Researcher: The target is acyl carrier protein from Bordetella: MATLPDTPVLREKLAAIIARTCRCEPAPLLDNHAFASVIEQFDSLAILEILLEIETEFGLSTDEMLPAEHHVGAQEFTSVFPRNLDDLAAYMRQVHARRPANTTQVSP

The starting nanobody, numbered sequentially rather than by an antibody scheme, is: QLQLVESGGGLVQAGGSLRLSCTASGSVFLMGWFRQGPGKEREFVAVIEVERGTTYYVDSVKGRFTISRDNAKNTLYLQMNSLKSEDTAVYYCAAIVNPNVWLLYWGKGTRVTVSS

Predicted starting complex, target first:
């Protein structure tokens, strides 16, 4: 996928995905309420379901969206999935920006 | 630290079958498989939620692969049927222990080679 939609479009698409997947209303998501306050069981299964739908819609692989690395001894409660729609959109742009340039490629 | 140990990889002809296993050293909430083919990024394959048995698969394996679990042995299985050359990869077991913590544990992987 060459680019992600602009933020307003991206937010609308994410809200639709999450509302469909987690069977919740999109309006609170668009108001940037925390996922945990909107989704009845917001756990790692819900997160995985959302990531699978994001891969279908935007081409960002589920693997790319996983935490890059974890260090259990360093922090017992690490790895926090983005808490709301804006944090998720920002995270997706961060993940997308890590991809190699796919138009020009350079050095031998 | 949760330990995950995969087994069952090998060489198989296209159209054949293999069954992968992954044994976990402790309790888990989700278990699943990712794979990384030669020169490719690692990709999701399948997952099972331990308590409910709910499963999810990547589209390219639906109808061919079946994920299942033996709770008494704390062991995850991936039955791979109708194998294709594009299924050639190192298959990694992955697990989540706490449903409210986004933290994955990984096995070392088991190699599957599908020859045509």
């Amino acid at each position: 996928m060459a680019t992600l939609p602009d933020t307003p479009v991206l937010r609308e698409k994410l809200a639709a995905i999450i509302a469909r997947t987690c069977r919740c209303e999109p309006a609170p998501l668009l108001d940037n309420h925390a996922f945990a306050s909107v989704i009845e069981q917001f756990d790692s299964l819900a997160i995985l379901e959302i990531l699978l739908e994001i891969e279908t819609e935007f081409g960002l692989s589920t693997d790319e969206m996983l935490p890059a690395e974890h260090h259990v001894g360093a922090q017992e409660f690490t790895s926090v999935f983005p808490r709301n729609l804006d944090d998720l959109a920002a995270y997706m742009r961060q993940v997308h920006a890590r991809r190699p340039a796919n138009t020009t490629q350079v050095s031998p | 630290q949760l330990q995950l140990v995969e087994s069952g990889g090998g060489l198989v002809q296209a159209g054949g079958s293999l069954r992968l296993s992954c044994t976990a050293s402790g309790s888990v909430f989700l278990m699943g498989w990712f794979r990384q083919g030669p020169g490719k990024e690692r990709e999701f394959v399948a997952v099972i939620e331990v308590e409910r048995g709910t499963t999810y698969y990547v589209d390219s394996v639906k109808g061919r692969f079946t994920i299942s679990r033996d709770n008494a042995k704390n062991t995850l299985y991936l039955q791979m049927n109708s194998l294709k050359s594009e299924d050639t990869a190192v298959y990694y077991c992955a697990a989540i222990v706490n449903p409210n913590v986004w933290l994955l544990y990984w096995g070392k992987g088991t190699r599957v080679t599908v020859s045509s």

Modeller: Every structure and binding outcome here comes from computation, not from experiment.

Researcher: Characterise the binding outcome of Y56I in the binder.

Modeller: Greatly improved predicted binding, so this becomes the working design. The tyrosine, beside the second binding loop, lies against E49 and L52 on a target helix, while the smaller isoleucine reaches only E49. Binder F34 also leaves target D63, and binder W102 loses its backbone hydrogen bond to target S79. These losses don't explain the gain.

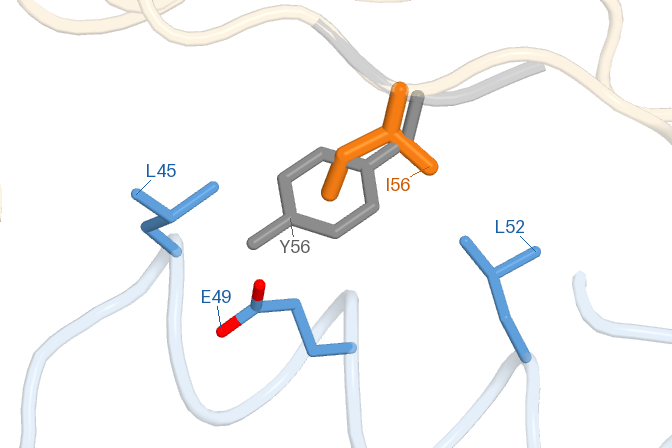
Y56I near target L45, E49 and L52, with the old side chain gray, the new one orange and target residues blue. The close-ups each come from a single predicted structure, whose polar contacts are dashed; the discussion ignores those that don't recur across predictions.

Researcher: Is binding impaired by L30F?

Modeller: Yes, severely impaired in the prediction, so L30 stays. This leucine in the first binding loop rests on target S44 and L45. Phenylalanine keeps only S44, although the backbone bond from binder W102 to target S79 returns. Both side chains are hydrophobic, so shape probably matters here.

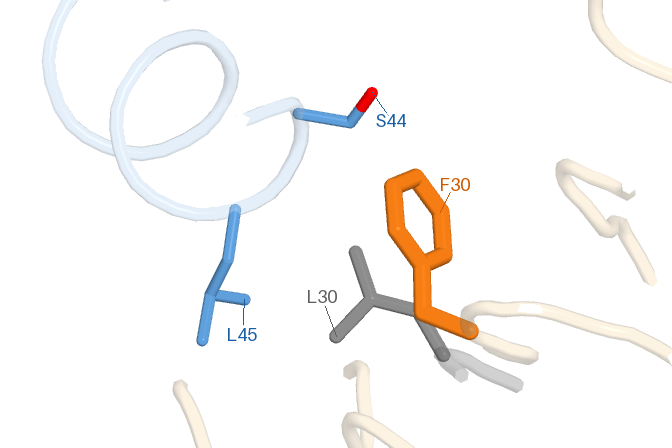
L30F beside target S44 and L45.

Researcher: Is binding preserved in the T54I+L103I variant?

Modeller: Preserved and improved, as modelled, and both replacements join the working design. Binder T54 has no stable contact, whereas isoleucine reaches target L45, a natural hydrophobic partner. Binder 103 stays peripheral, grazing target P67 and F77 before, and H70 and Q75 as well afterwards. Binder F29 leaves target S44. The new L45 contact is a plausible cause, but neither replacement appears alone.

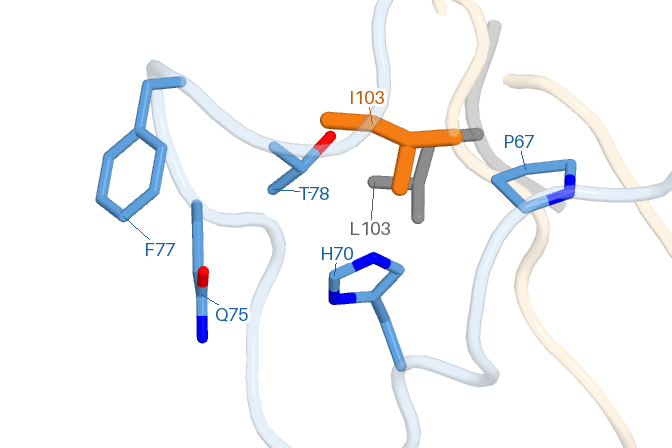
L103I among target P67, H70, Q75, F77 and T78.

Researcher: True or false: P99Y+W102F binds less tightly than the working design.

Modeller: True, it is predicted to bind less tightly, and neither replacement is kept. Both sit in the third binding loop. Tyrosine retains proline's backbone hydrogen bonding to target S44. At 102, the smaller ring trades target P67 and F81 for L48 and F77, with a backbone bond to the latter. The pose shifts, and binder F34 and W106 come off target L66, so blame is hard to assign.

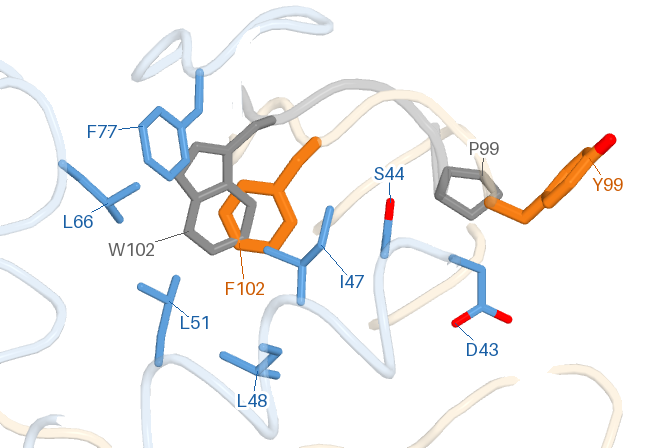
P99Y+W102F with target D43, S44, I47, L48, L51, L66 and F77.

Researcher: So if I introduce F29N+N100R, does binding go down?

Modeller: Yes, predicted binding drops, and the working design stands. Binder F29 covers target D43 and L45, and asparagine exchanges that for a hydrogen bond to target S44. Binder N100 only brushes target F42 and D43, and arginine finds no lasting partner. The hydrogen bond may not repay the lost packing, though either replacement could contribute.

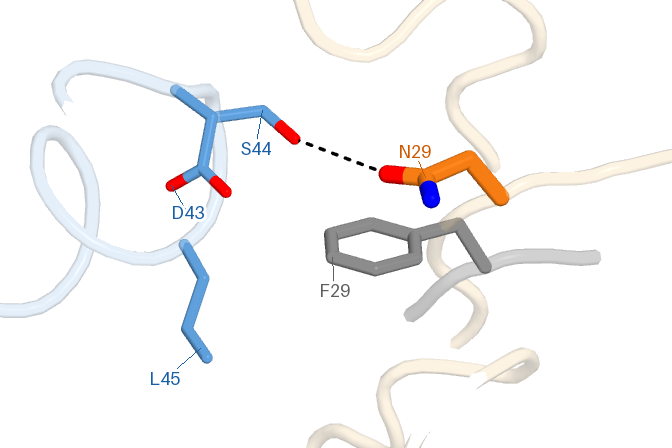
F29N beside target D43, S44 and L45.

Researcher: How would you characterise the outcome of L104F?

Modeller: Essentially unchanged computed binding, so the working design keeps leucine. That third-loop residue sits against target L66 and P67, while phenylalanine meets only L66. Either hydrophobic side chain seems adequate.

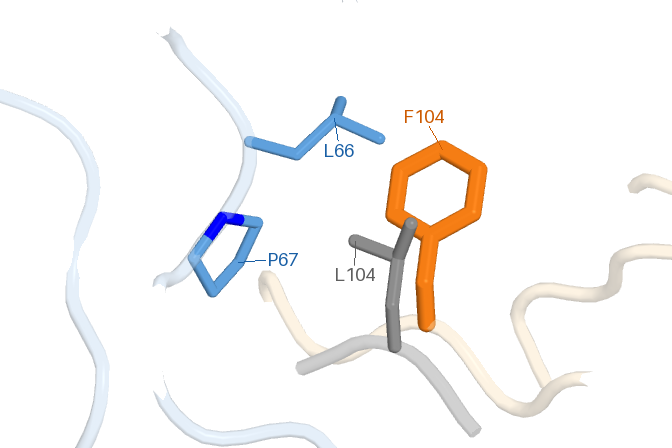
L104F next to target L66 and P67.

Researcher: Is binding impaired by I96V+P99A?

Modeller: Yes, the prediction is impaired binding, and the pair is set aside. Valine, a carbon shorter than isoleucine, draws back until it only skims target S44. Alanine keeps the backbone hydrogen bonding to that serine, and binder F29 gains contact with it. Looser packing at 96 or the loss of proline's rigidity could be responsible.

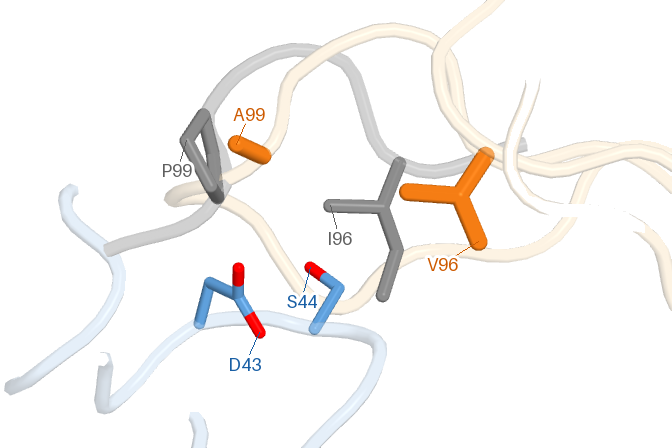
I96V+P99A near target D43 and S44.

Researcher: Is binding preserved with F29P+I103V?

Modeller: No, it is predicted to fall sharply, so neither carries forward. Proline gives up binder F29's hold on target D43 and L45, and may distort the first loop. Binder V103 and Y105 now meet target E76, and binder I56 reaches target L45, but binder W106 leaves target L66. The new contacts apparently fail to compensate, though the two replacements' effects can't be separated.

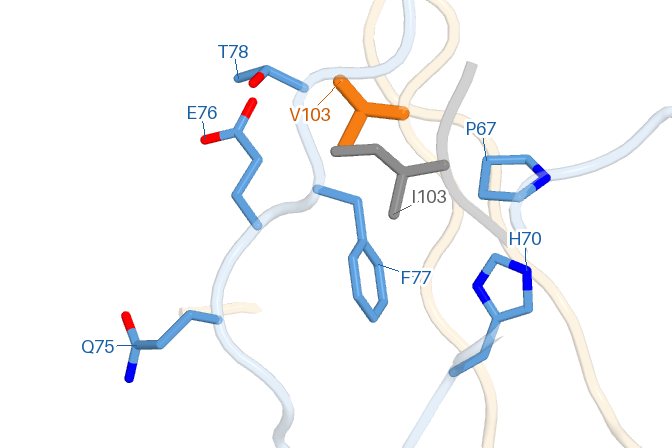
I103V among target P67, H70, Q75, E76, F77 and T78.

Researcher: True or false: N100P+L104Y binds less tightly than the working design.

Modeller: True, far less tightly as modelled, and both are dropped. Binder L104 nestles against target L66 and P67, which the more polar tyrosine merely grazes. Proline at 100 makes only glancing contacts, like the asparagine, but its neighbour P99 loses its backbone hydrogen bonding to target S44. Binder F29 also leaves target L45. Consecutive prolines may bend the loop unfavourably, although the tyrosine could share the blame.

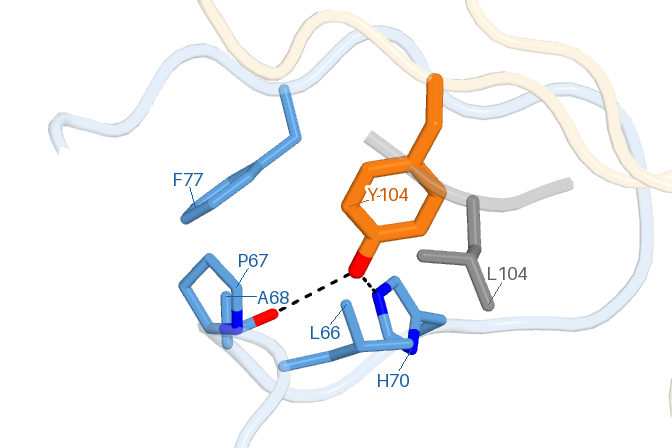
L104Y with target L66, P67, A68, H70 and F77.

Researcher: If I introduce I96V alone, does binding go down?

Modeller: No, predicted binding holds about steady, and I96 stays. Contact with target S44 thins again, at little apparent cost. That points to P99A, alone or in combination, as the trouble in I96V+P99A.

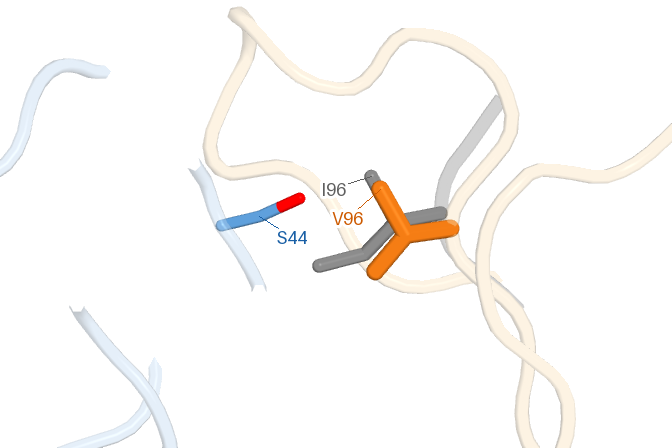
I96V beside target S44.

Researcher: Characterise the outcome of W102F by itself.

Modeller: Impaired binding is predicted, so tryptophan remains. Its broad ring system spans target S44, I47, L51, L66, P67 and F81. Phenylalanine picks up target L48 but loses P67 and F81, and binder F34 and W106 again part from target L66. This largely hydrophobic patch seems to need the bigger side chain, which may also account for the P99Y+W102F result.

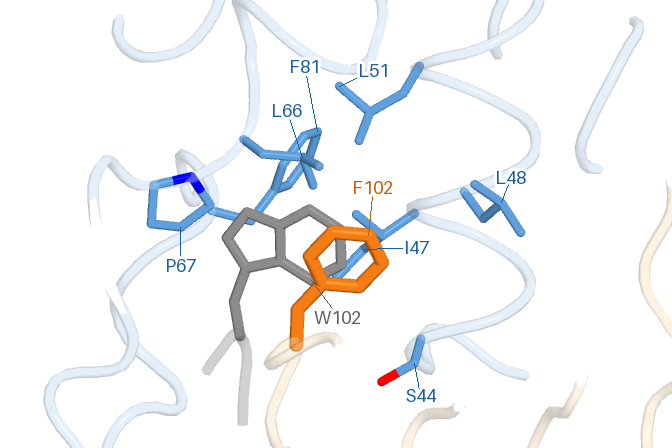
W102F among target S44, I47, L48, L51, L66, P67 and F81.

Researcher: Is binding impaired by L30D?

Modeller: Yes, heavily, according to the prediction, and leucine is retained. The variant can't be placed reliably on the target, so its contacts are unknown. Where leucine lies against target S44 and L45, a charged aspartate would presumably be costly to bury.

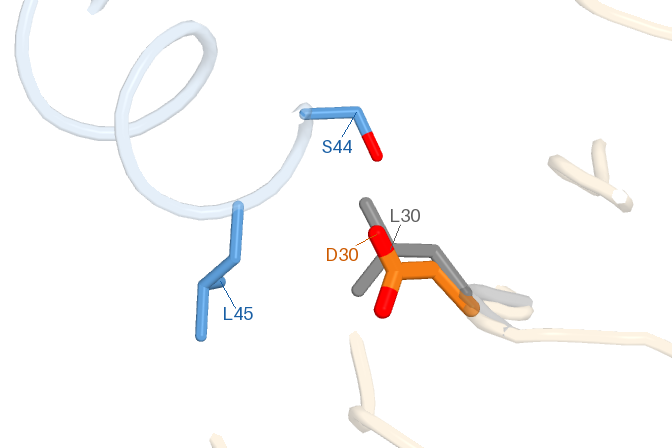
L30D laid onto the working design's pose, beside target S44 and L45.

Researcher: Is binding preserved in the F29H+L104F variant?

Modeller: No, computed binding is reduced, and the working design is unchanged. Histidine only brushes target D43, S44 and L45, where binder F29 sits firmly on D43 and L45. Binder F104 keeps target L66 but not P67, while binder I103 and Y105 gain target E76 and Q75, respectively. Since L104F alone is about neutral, the smaller, more polar histidine is the likelier cause.

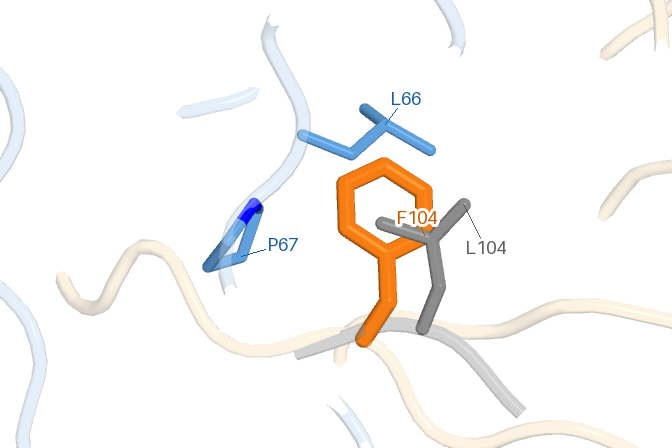
L104F, from the F29H+L104F design, with target L66 and P67.

Researcher: True or false: I56Y+I96N binds less tightly than the working design.

Modeller: True, weaker binding is expected, so both isoleucines stay. Tyrosine regains target L52 alongside target E49, and asparagine swaps packing against target S44 for a hydrogen bond to it. Undoing the favourable Y56I probably contributes, so the effect of I96N itself is unclear.

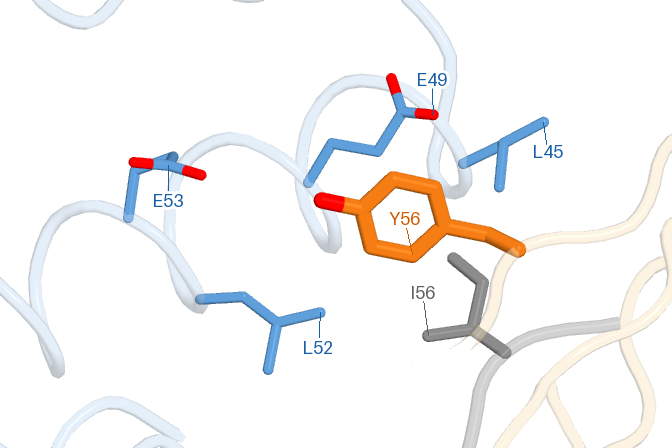
I56Y near target L45, E49, L52 and E53.

Researcher: So if I introduce F29E, does binding go down?

Modeller: Yes, it drops in the prediction, and F29 is kept. Glutamate loses target L45 and only skims D43 and S44. Binder P99 also loses its hydrogen bonding to target S44, although binder F44 and I56 gain target L48 and L45, respectively. Repulsion from target D43 may play a part, but lost packing is common to every replacement at 29.

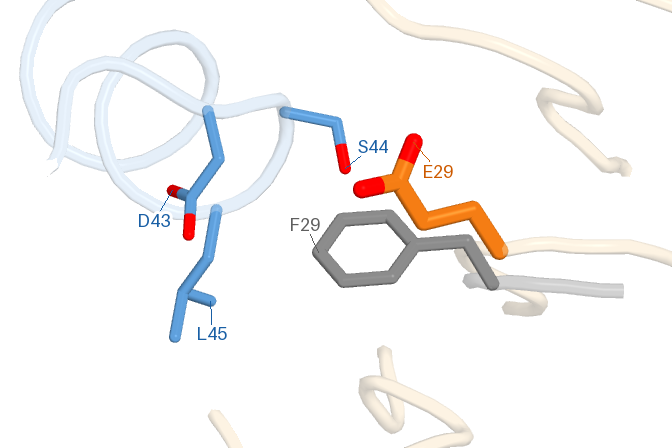
F29E beside target D43, S44 and L45.

Researcher: Characterise the binding outcome of N98A+L104F.

Modeller: Improved predicted binding, and both enter the working design. Binder 98 hardly meets target S44 as either residue, and phenylalanine at 104 here holds both target L66 and P67, as leucine does. L104F alone is about neutral, which suggests that N98A or the pairing matters. The contacts don't show why.

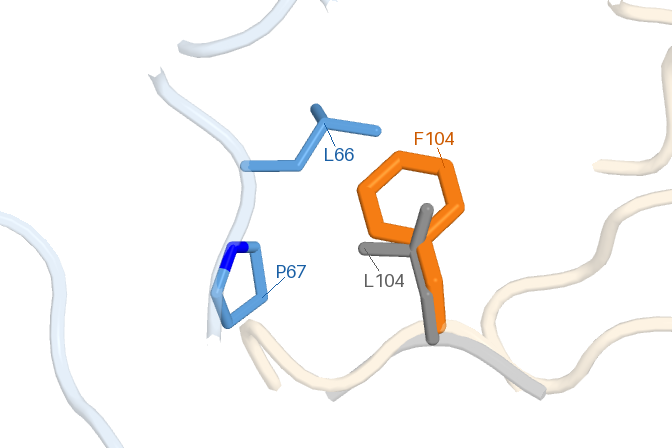
L104F, from the N98A+L104F design, with target L66 and P67.

Researcher: Which design ranks highest overall?

Modeller: The one carrying T54I+Y56I+N98A+L103I+L104F. Its predicted binding is far better than the starting design's, with moderate confidence in the modelled interface. Its sequence is: QLQLVESGGGLVQAGGSLRLSCTASGSVFLMGWFRQGPGKEREFVAVIEVERGITIYVDSVKGRFTISRDNAKNTLYLQMNSLKSEDTAVYYCAAIVAPNVWIFYWGKGTRVTVSS

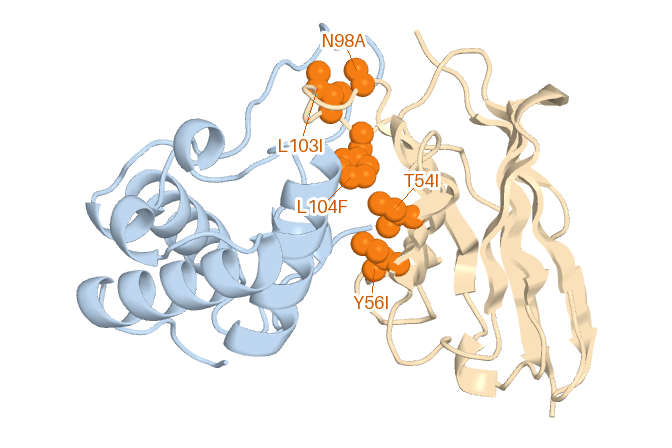
The whole final complex, target pale blue and binder pale orange, with side chains that differ from the start as orange spheres.

Researcher: What does this target want from a binder?

Modeller: The predictions favour hydrophobic cover over the target's helical surface from S44 to L52, and over its L66 and P67. On the binder, that means phenylalanine at 29 and leucine at 30 against target L45, with tryptophan at 102 bridging the two patches. They also favour proline at 99, whose backbone bonds to target S44, and isoleucine over tyrosine at 56. Binder I54, I103 and A98 are supported only as members of pairs. Position 96 accepts isoleucine or valine, and 104 leucine or phenylalanine. Binder R42 and R52 form modelled salt bridges with target D63 and D43, respectively, though no design tests them.

The predictions argue against phenylalanine or aspartate at binder 30, a smaller ring at 102 and glutamate at 29. With less certainty, because they come in pairs, they also disfavour asparagine, histidine or proline at 29, alanine at 99, and N100P+L104Y.